# Mutating a minibinder against NADPH-dependent 7-cyano-7-deazaguanine reductase

A loop phenylalanine is the lone aromatic residue in this site on NADPH-dependent 7-cyano-7-deazaguanine reductase from Actinomycetota. Beside it lie an alanine-rich helix and a β-strand, and an 81-residue minibinder is modeled across all three.

Target sequence: MDTEPNVDKSATSIVDQHAKLTVLGSTVRESIEHVEVFPAPANVDIVRFTTDELSSMCPVTKQPDLSHVVIEYQPLDWCVESKSLKLYLWNFRDRAVFAEALAAEIAGEIMHSAKPRKVTVTLTQRPRGGIEVQAVASLGG

Starting binder sequence: NPKKKDDGDGSPNSVTLVIIRYDFRLGGGPMIVIVPVFIKGDYTYDDIAEYVKILIDFFKKWLKKNGVKSAIIEVEMEKLN

Computed backbone of the complex, before any changes:
Amino acid sequence: MDTEPNVDKSATSIVDQHAKLTVLGSTVRESIEHVEVFPAPANVDIVRFTTDELSSMCPVTKQPDLSHVVIEYQPLDWCVESKSLKLYLWNFRDRAVFAEALAAEIAGEIMHSAKPRKVTVTLTQRPRGGIEVQAVASLGG
Amino acid sequence: NPKKKDDGDGSPNSVTLVIIRYDFRLGGGPMIVIVPVFIKGDYTYDDIAEYVKILIDFFKKWLKKNGVKSAIIEVEMEKLN
């Protein structure tokens, strides 16, 4: 279930799990604290989510960091709903956090919410000052 | 970082790889975090060490915030050129 207010849940034939742009007259994209899950389909071995749009703040320079992230997990009973994952990642846009804590926090959330066999988060920050940081967090296995 | 070039546009040909590894337990079991840091530019060993210390100190705070009581932290540094 979506924990955000104003989610359209009035569909009579099927529950619409998509976040809609119908938020409280605001143009700001909503974020959520936890991902949503649904029963894993049979015969799914690995799920991989990739985005170039992970934003956070550098704790040192106070400037935005933009990262490429790959979230890969081996589902057991649950899969992560992809739109909720995007909204969860948007939560970090204002967080002062380095890559390793960011990767570890994401891996922890996937493990907590979906309880996969294993999760691996690979995060690559765009280089700054000639320095490129990658963080790989794995949990389970 | 005033007046410094930000993207390695002709900086000295030094490339250093630092790998930080954290091993600890979180919620669902053992977690491993590996942090390769590629450093291109005219950075001294002391500059690199200070940067690495900042990363580690921040992560130690994150570990405490998340209830982690102990962690193994390993650091390797290698000049690549």
């Amino acid at each position: 279930m979506d924990t955000e207010p104003n989610v359209d849940k009035s569909a009579t034939s099927i529950v619409d799990q998509h976040a809609k742009l119908t938020v409280l007259g605001s143009t700001v994209r909503e974020s959520i604290e936890h991902v949503e899950v649904f029963p894993a389909p049979a015969n799914v071995d690995i799920v991989r989510f990739t985005t170039d749009e992970l934003s956070s703040m550098c704790p040192v320079t106070k400037q935005p960091d933009l990262s490429h992230v790959v979230i890969e997990y081996q589902p057991l009973d649950w899969c992560v709903e992809s739109k909720s994952l995007k909204l969860y990642l948007w939560n970090f846009r204002d967080r002062a956090v380095f890559a390793e804590a960011l990767a570890a926090e994401i891996a922890g959330e996937i493990m907590h919410s979906a309880k996969p066999r294993k999760v691996t988060v690979t995060l690559t920050q765009r280089p700054r000052g000639g320095i490129e940081v990658q963080a790989v967090a794995s949990l389970g296995g | 970082n005033p007046k410094k070039k930000d993207d390695g546009d002709g900086s000295p040909n030094s490339v250093t790889l630092v790998i930080i590894r954290y091993d600890f337990r979180l919620g669902g079991g053992p977690m491993i975090v590996i942090v390769p840091v590629f450093i291109k530019g005219d950075y001294t060993y002391d500059d690199i060490a200070e940067y690495v210390k900042i990363l580690i100190d921040f992560f130690k705070k994150w570990l405490k915030k998340n209830g982690v009581k102990s962690a193994i932290i390993e650091v390797e540094m290698e000049k690549l050129n």

Every complex described here is a computed model, and every binding outcome is predicted from such models rather than measured.

The binder's second strand pairs, backbone to backbone, with target residues G130 to S138. Its helix covers the phenylalanine, target F98, and the target helix from E100 to E105. Each mutant is compared with the parent sequence, meaning the best design so far, and its mutations are carried forward only if they improve predicted binding.

## F58M/W62E

In the binder helix, F58 rests on target P59, V97 and F98. Binder W62 covers target A101, A104 and E105, and hydrogen-bonds to E105. What happens with methionine and glutamate in their places?

Prediction: Binding is computed to be much weaker, and the mutant finds no reliable pose. Both aromatic side chains are gone, and the new glutamate may repel target E105, but the two mutations cannot be judged separately.

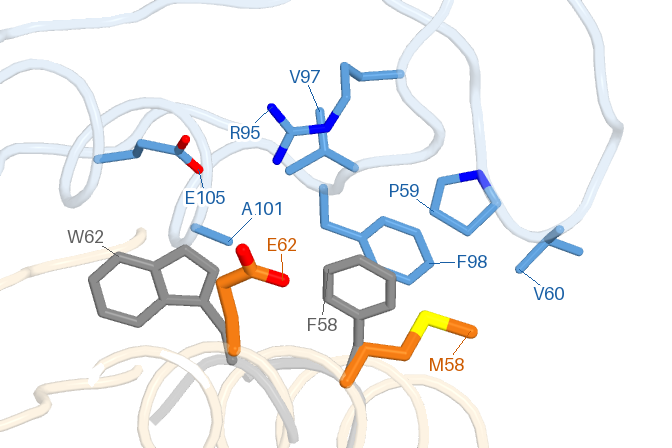
F58M/W62E laid onto the parent pose near target P59, F98, A101 and E105, with old side chains gray, new ones orange and target residues blue. The close-ups each come from a single predicted structure, whose polar contacts are dashed; only those that persist from model to model count as bonds in the text.

## V35H/Y51V

Binder V35, on the pairing strand, only grazes target E100 and V133 to A135, while Y51 in the binder helix leans on target I131. How does the binder fare with histidine at 35 and valine at 51?

Prediction: Modeled binding is far weaker, with no dependable placement on the target. Histidine may be too bulky and polar for its space, or valine too short to reach target I131.

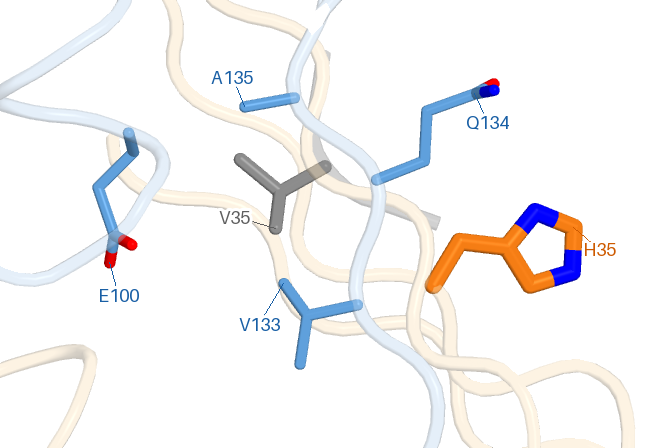
V35H laid onto the parent pose beside target E100, V133, Q134 and A135.

## M31V/Y43N

On the binder strand, M31 reaches target A104, A107 and L139. Binder loop residue Y43 lies against target I131 and hydrogen-bonds to the backbone of G129. What follows from shortening both side chains?

Prediction: The pair makes predicted binding much weaker and leaves the complex ill defined. Either replacement could plausibly fall short of the surface its predecessor covers.

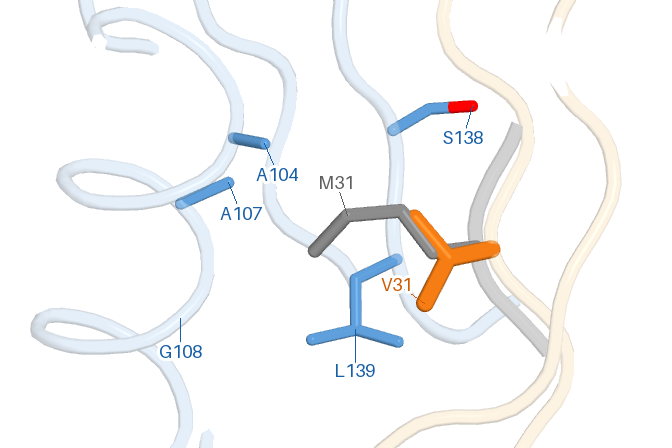
M31V laid onto the parent pose near target A104, A107 and L139.

## V37I

Binder V37 sits on the pairing strand against target V133. What does the extra carbon of isoleucine do?

Prediction: Predicted binding is stronger. I37 still meets target V133 and gains no new partner, so it probably fills the same space more snugly while keeping the β-branching that suits a strand. V37I joins the parent sequence.

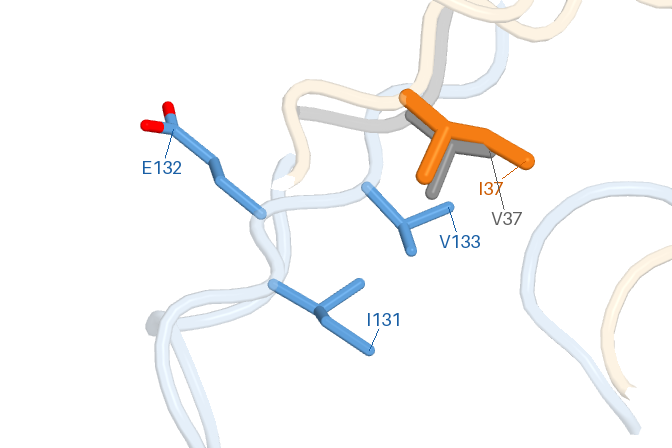
V37I beside target I131, E132 and V133.

## M31R/K61F

In the new parent sequence, M31 touches target A104 and L139, while K61 in the binder helix has no lasting target contact. What is the effect of arginine at 31 and phenylalanine at 61?

Prediction: Much weaker binding is expected, and no trustworthy pose emerges. A charge placed against a nonpolar patch is the likelier cause, although K61F may contribute.

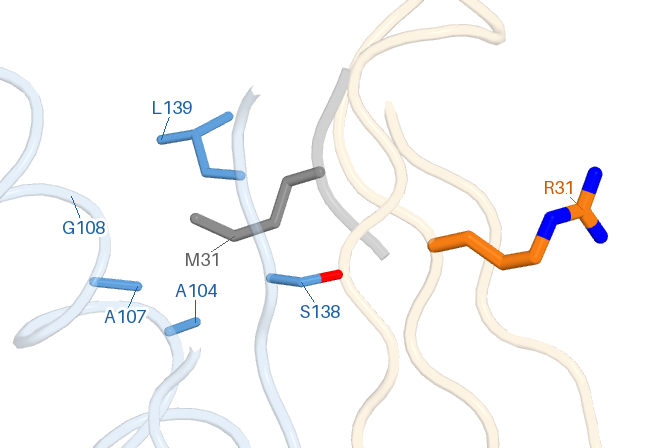
M31R laid onto the parent pose near target A104, A107 and L139.

## I37L/Y43W

Binder I37 contacts target V133, and binder Y43 lies on target G129 and I131, hydrogen-bonding to the G129 backbone. How do their chemical relatives, leucine and tryptophan, compare?

Prediction: The mutant is predicted to bind far more weakly and has no settled position. Tryptophan lacks tyrosine's hydroxyl, and leucine branches differently and favors strands less than isoleucine does. Either difference could matter.

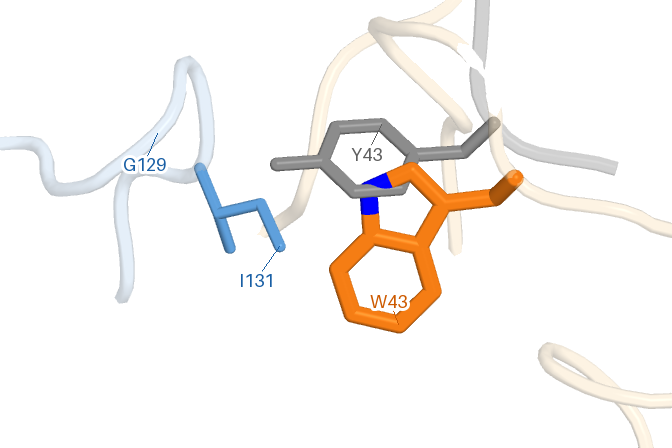
Y43W laid onto the parent pose beside target G129 and I131.

## F58V

From the binder helix, F58 presses on target loop residues P59 and F98. What happens when it alone becomes valine?

Prediction: This single mutation makes predicted binding much weaker, and the pose becomes uncertain. Nonpolar character alone seems insufficient: valine probably cannot span the two target loops as the ring does, and it is also less suited to a helix.

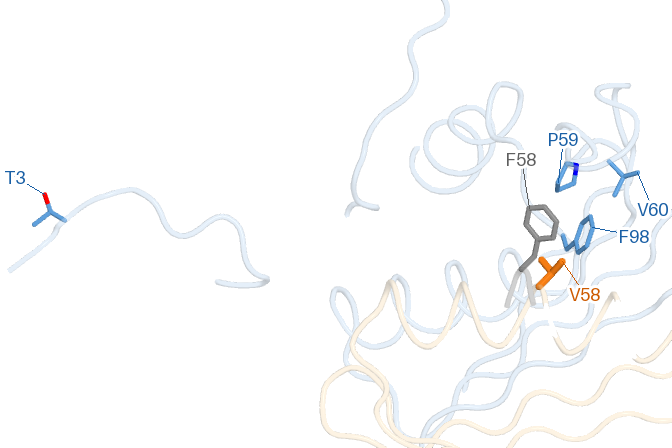
F58V near target P59, V60 and F98.

## M31V/Y43I

Binder M31 meets target A104 and L139 at one end of the paired strands, and binder Y43 meets target G129 and I131 at the other. How do valine and isoleucine serve in these spots?

Prediction: Computed binding is far weaker, without a convincing bound arrangement. With M31V present, neither asparagine nor isoleucine at 43 is tolerated. The cause could be the shared valine, the missing tyrosine or both.

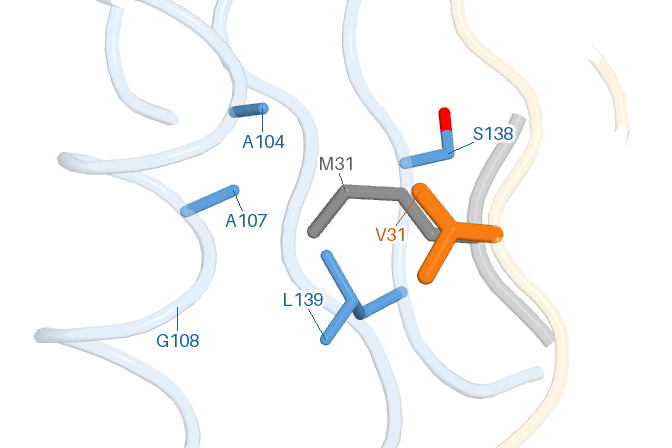
M31V near target A104, A107 and L139.

## I32L

On the binder strand, I32 shares a backbone hydrogen bond with target S138. Does leucine change anything?

Prediction: Predicted binding is about the same. L32 keeps the bond, which uses no side-chain atoms, and this likely explains the tolerance. The parent sequence retains I32.

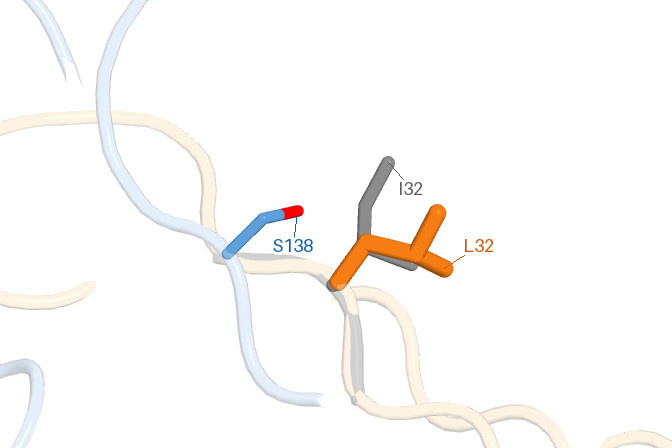
I32L beside target S138.

## P36T/L55R

Binder P36 touches target Q134 and pairs with its backbone, while L55 in the binder helix sits on target F98. What comes of threonine at 36 and arginine at 55?

Prediction: There is little change in predicted binding, yet the binder shifts. Its strand slides by two residues, so T36 pairs with target V136, and I34 replaces I32 opposite target S138. Binder R55 stays on target F98 and forms a salt bridge with E100. Binder M31 trades target A104 for M111, binder V33 reaches target L139, and binder Y22 leaves target E100. Gains and losses apparently cancel, and neither mutation is kept.

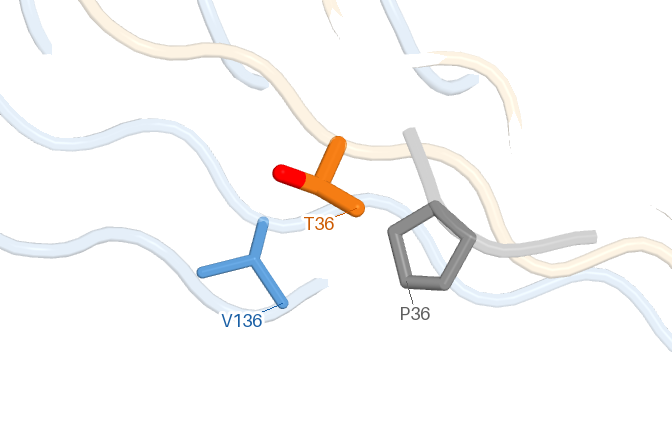
P36T beside target V136, with the parent binder laid onto the new pose.

## P36H/L55W

The parent sequence still has P36 against target Q134 and L55 against target F98. What if these become histidine and tryptophan?

Prediction: Binding is much weaker in the model. H36 keeps the backbone pairing, and W55 spreads over target F98, A99, E100 and V133, but binder Y43 loses its hold on target G129 and I131. The bulky tryptophan may pry that end of the interface open, though its effect is not isolated.

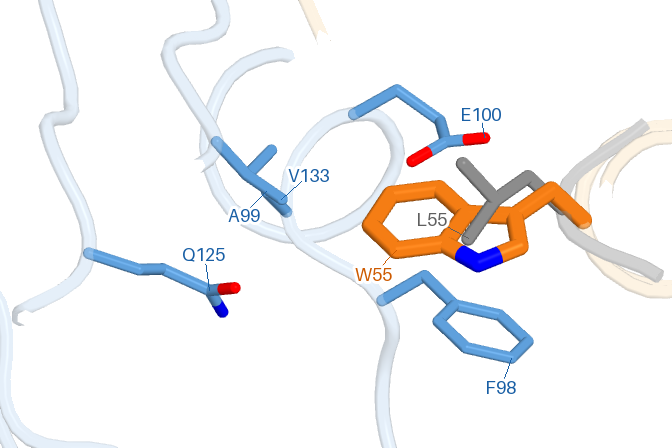
L55W among target F98, A99, E100 and V133.

## F59A

F59 in the binder helix lies across target E100, A101 and A104. What is the result of trimming it to alanine?

Prediction: The result is far weaker predicted binding. A59 only brushes target E100, and a new contact between binder V35 and target A135 does not compensate. The small target alanines probably leave a hollow that takes a large side chain to fill.

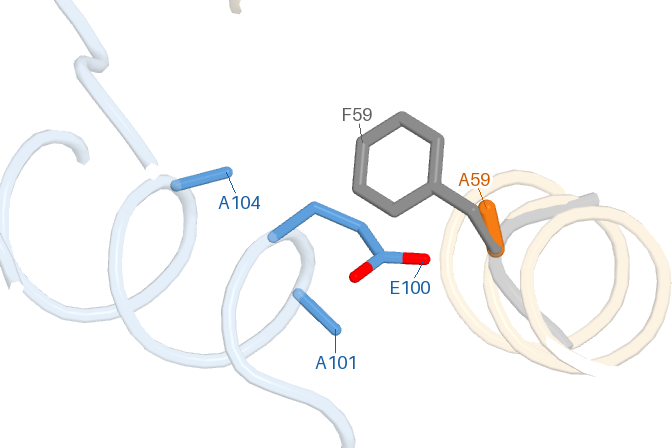
F59A facing target E100, A101 and A104.

## M31Y/F58Y

Binder M31 contacts target A104 and L139, and binder F58 contacts target P59 and F98. How does tyrosine do at both positions?

Prediction: Expected binding is much weaker, and the binder cannot be placed reliably. A rigid ring may not fit where flexible methionine does, or the added hydroxyl at 58 may be buried without a partner.

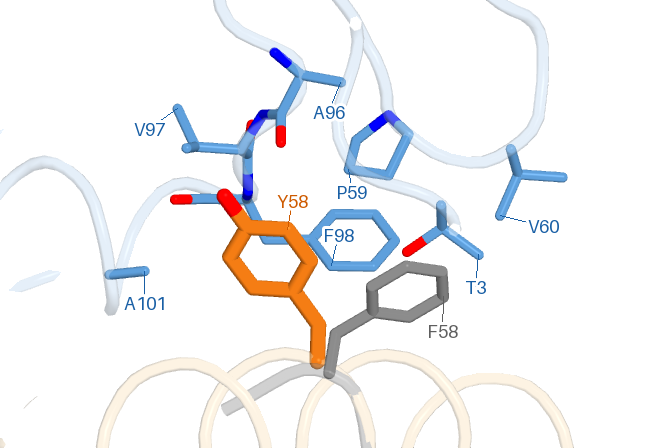
F58Y laid onto the parent pose near target P59, V97, F98 and A101.

## I32T/P36T

Binder I32 and P36 pair with the backbone of target S138 and Q134, respectively, and the proline also rests against Q134. What do two threonines do here?

Prediction: Together they give stronger predicted binding. Both backbone pairings persist, while position 36 stops resting against target Q134 and binder Y22 leaves target E100, so the contacts do not explain the gain. Threonine, being polar and β-branched, may simply suit an exposed strand face. Both mutations enter the parent sequence.

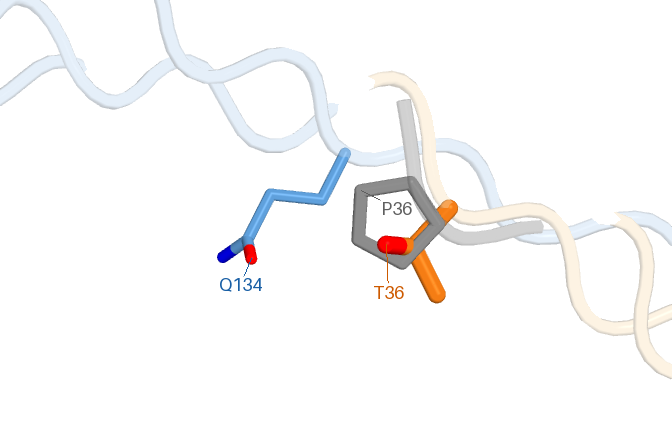
P36T beside target Q134.

## G29L/F38K

Binder G29, at the start of the pairing strand, scarcely reaches target L139, and binder F38 pairs with the backbone of target E132. What happens with leucine at 29 and lysine at 38?

Prediction: Modeled binding is stronger. L29 lies on target M111, binder L26 meets target L139, and binder P30 touches target G140 and hydrogen-bonds to its backbone. K38 keeps the existing pairing, while binder W62 loses its hydrogen bond to target E105. The longer interface around L29 is a plausible cause, though the mutations are tested together. Both are carried forward.

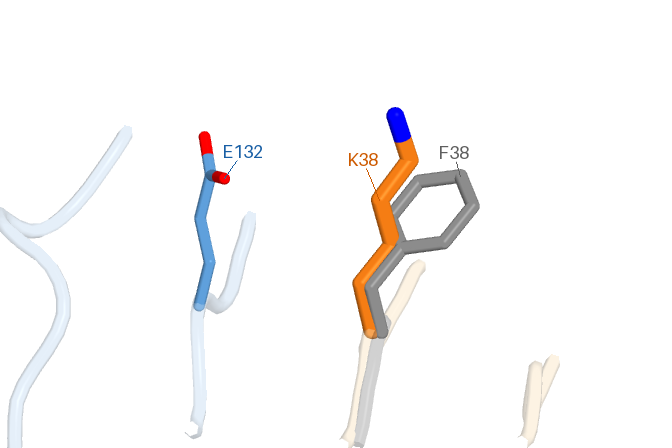
F38K beside target E132.

## K40S

Binder K40 ends the pairing strand, touching target G130 and hydrogen-bonding to its backbone. How does the smaller serine compare?

Prediction: The two are about equal in predicted binding. S40 preserves the backbone bond, and binder K38 now leans on target E132. The long side chain at 40 appears dispensable, but without a gain the parent sequence keeps K40.

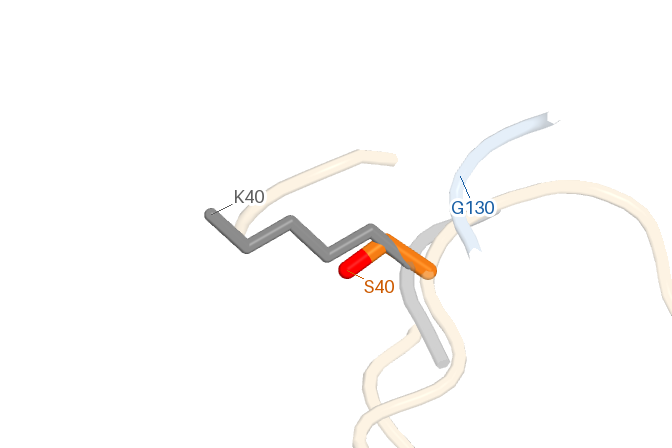
K40S beside target G130.

## T32V

Binder T32 pairs with the backbone of target S138. What if valine puts a methyl group in place of its hydroxyl?

Prediction: Computed binding hardly moves. The pairing remains, although binder K40 no longer rests against target G130. The hydroxyl at 32 therefore seems unnecessary. T32 stays in the parent sequence.

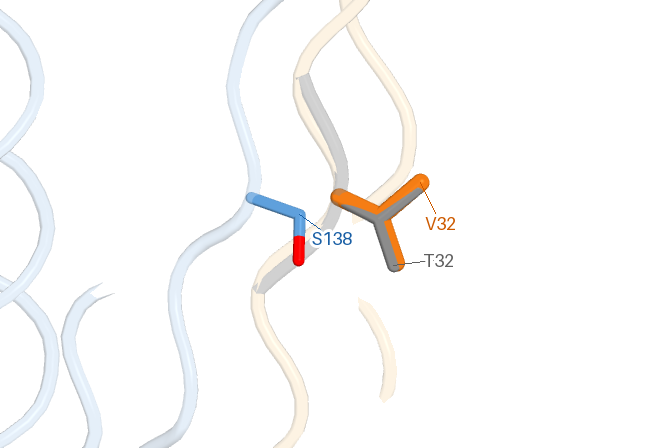
T32V beside target S138.

## T36P/K38F

Binder T36 and K38 make backbone hydrogen bonds with target Q134 and E132. What happens when both return to their starting identities?

Prediction: Predicted binding is essentially unchanged, so the parent sequence stands. Both bonds survive, and P36 again rests on target Q134. T36 and K38 seem dispensable as a pair in this background, which points indirectly to G29L as the useful half of G29L/F38K.

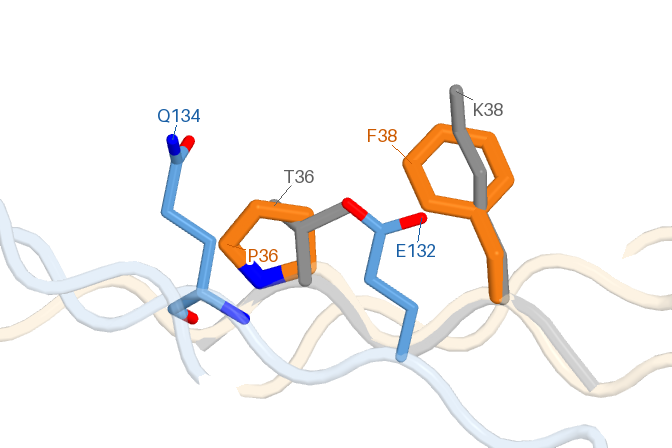
T36P/K38F beside target E132 and Q134.

## I34L/K40R

Binder I34 pairs with the backbone of target V136, and binder K40 pairs with and touches target G130. What do leucine and arginine bring?

Prediction: They leave modeled binding about level. Both backbone bonds hold, and binder L55 adds a contact with target E100. These strand positions probably act mainly through their backbone. Neither mutation is kept.

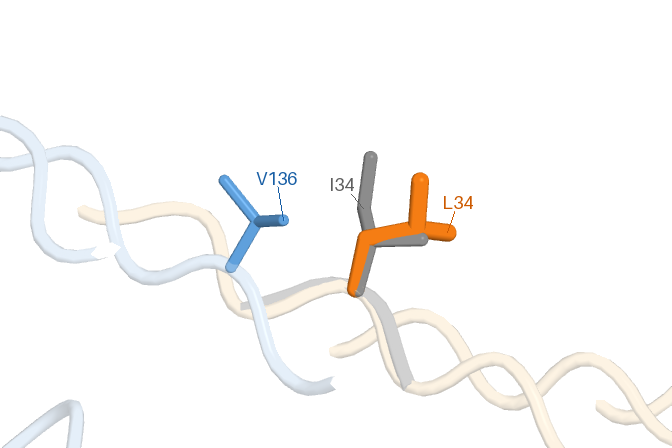
I34L beside target V136.

## The best design and what the target favors

The best design carries G29L/I32T/P36T/V37I/F38K. Its predicted binding is far stronger than that of the start, and its interface is modeled with confidence.

Final binder sequence: NPKKKDDGDGSPNSVTLVIIRYDFRLGGLPMTVIVTIKIKGDYTYDDIAEYVKILIDFFKKWLKKNGVKSAIIEVEMEKLN

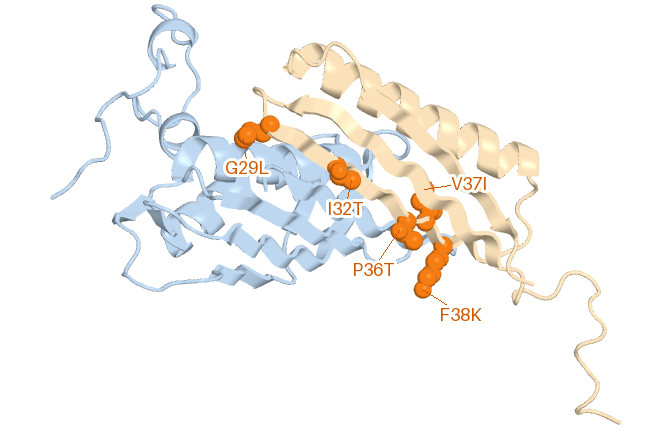
The whole final complex, with the target pale blue, the binder pale orange and the side chains that differ from the start shown as orange spheres.

The predictions favor a binder strand that pairs with the target backbone from G130 to G140. Binder positions 32, 34, 36, 38 and 40 contribute backbone hydrogen bonds, and each accepts more than one side chain, with threonines at 32 and 36 favored when introduced together. The alternating binder positions supply nonpolar packing: isoleucine is preferred to valine at 37 against target V133, M31 covers target A104 and L139, and leucine at 29 appears to extend the interface to target M111.

On the binder helix, the predictions favor large aromatic side chains. The clearest cases are F58 against target P59 and F98, and F59 over target E100, A101 and A104, since shrinking either alone makes predicted binding much weaker. Binder W62, Y51 and the loop residue Y43 also look worth keeping, although the evidence for them, as for M31, comes only from paired mutations.

The models argue against trimming these rings and, less certainly, against charged residues at binder positions 31 and 62, histidine at 35, or added bulk that displaces Y43 from target G129 and I131. They favor preserving the aromatic core and the backbone pairing while adding modest nonpolar contact along the strand.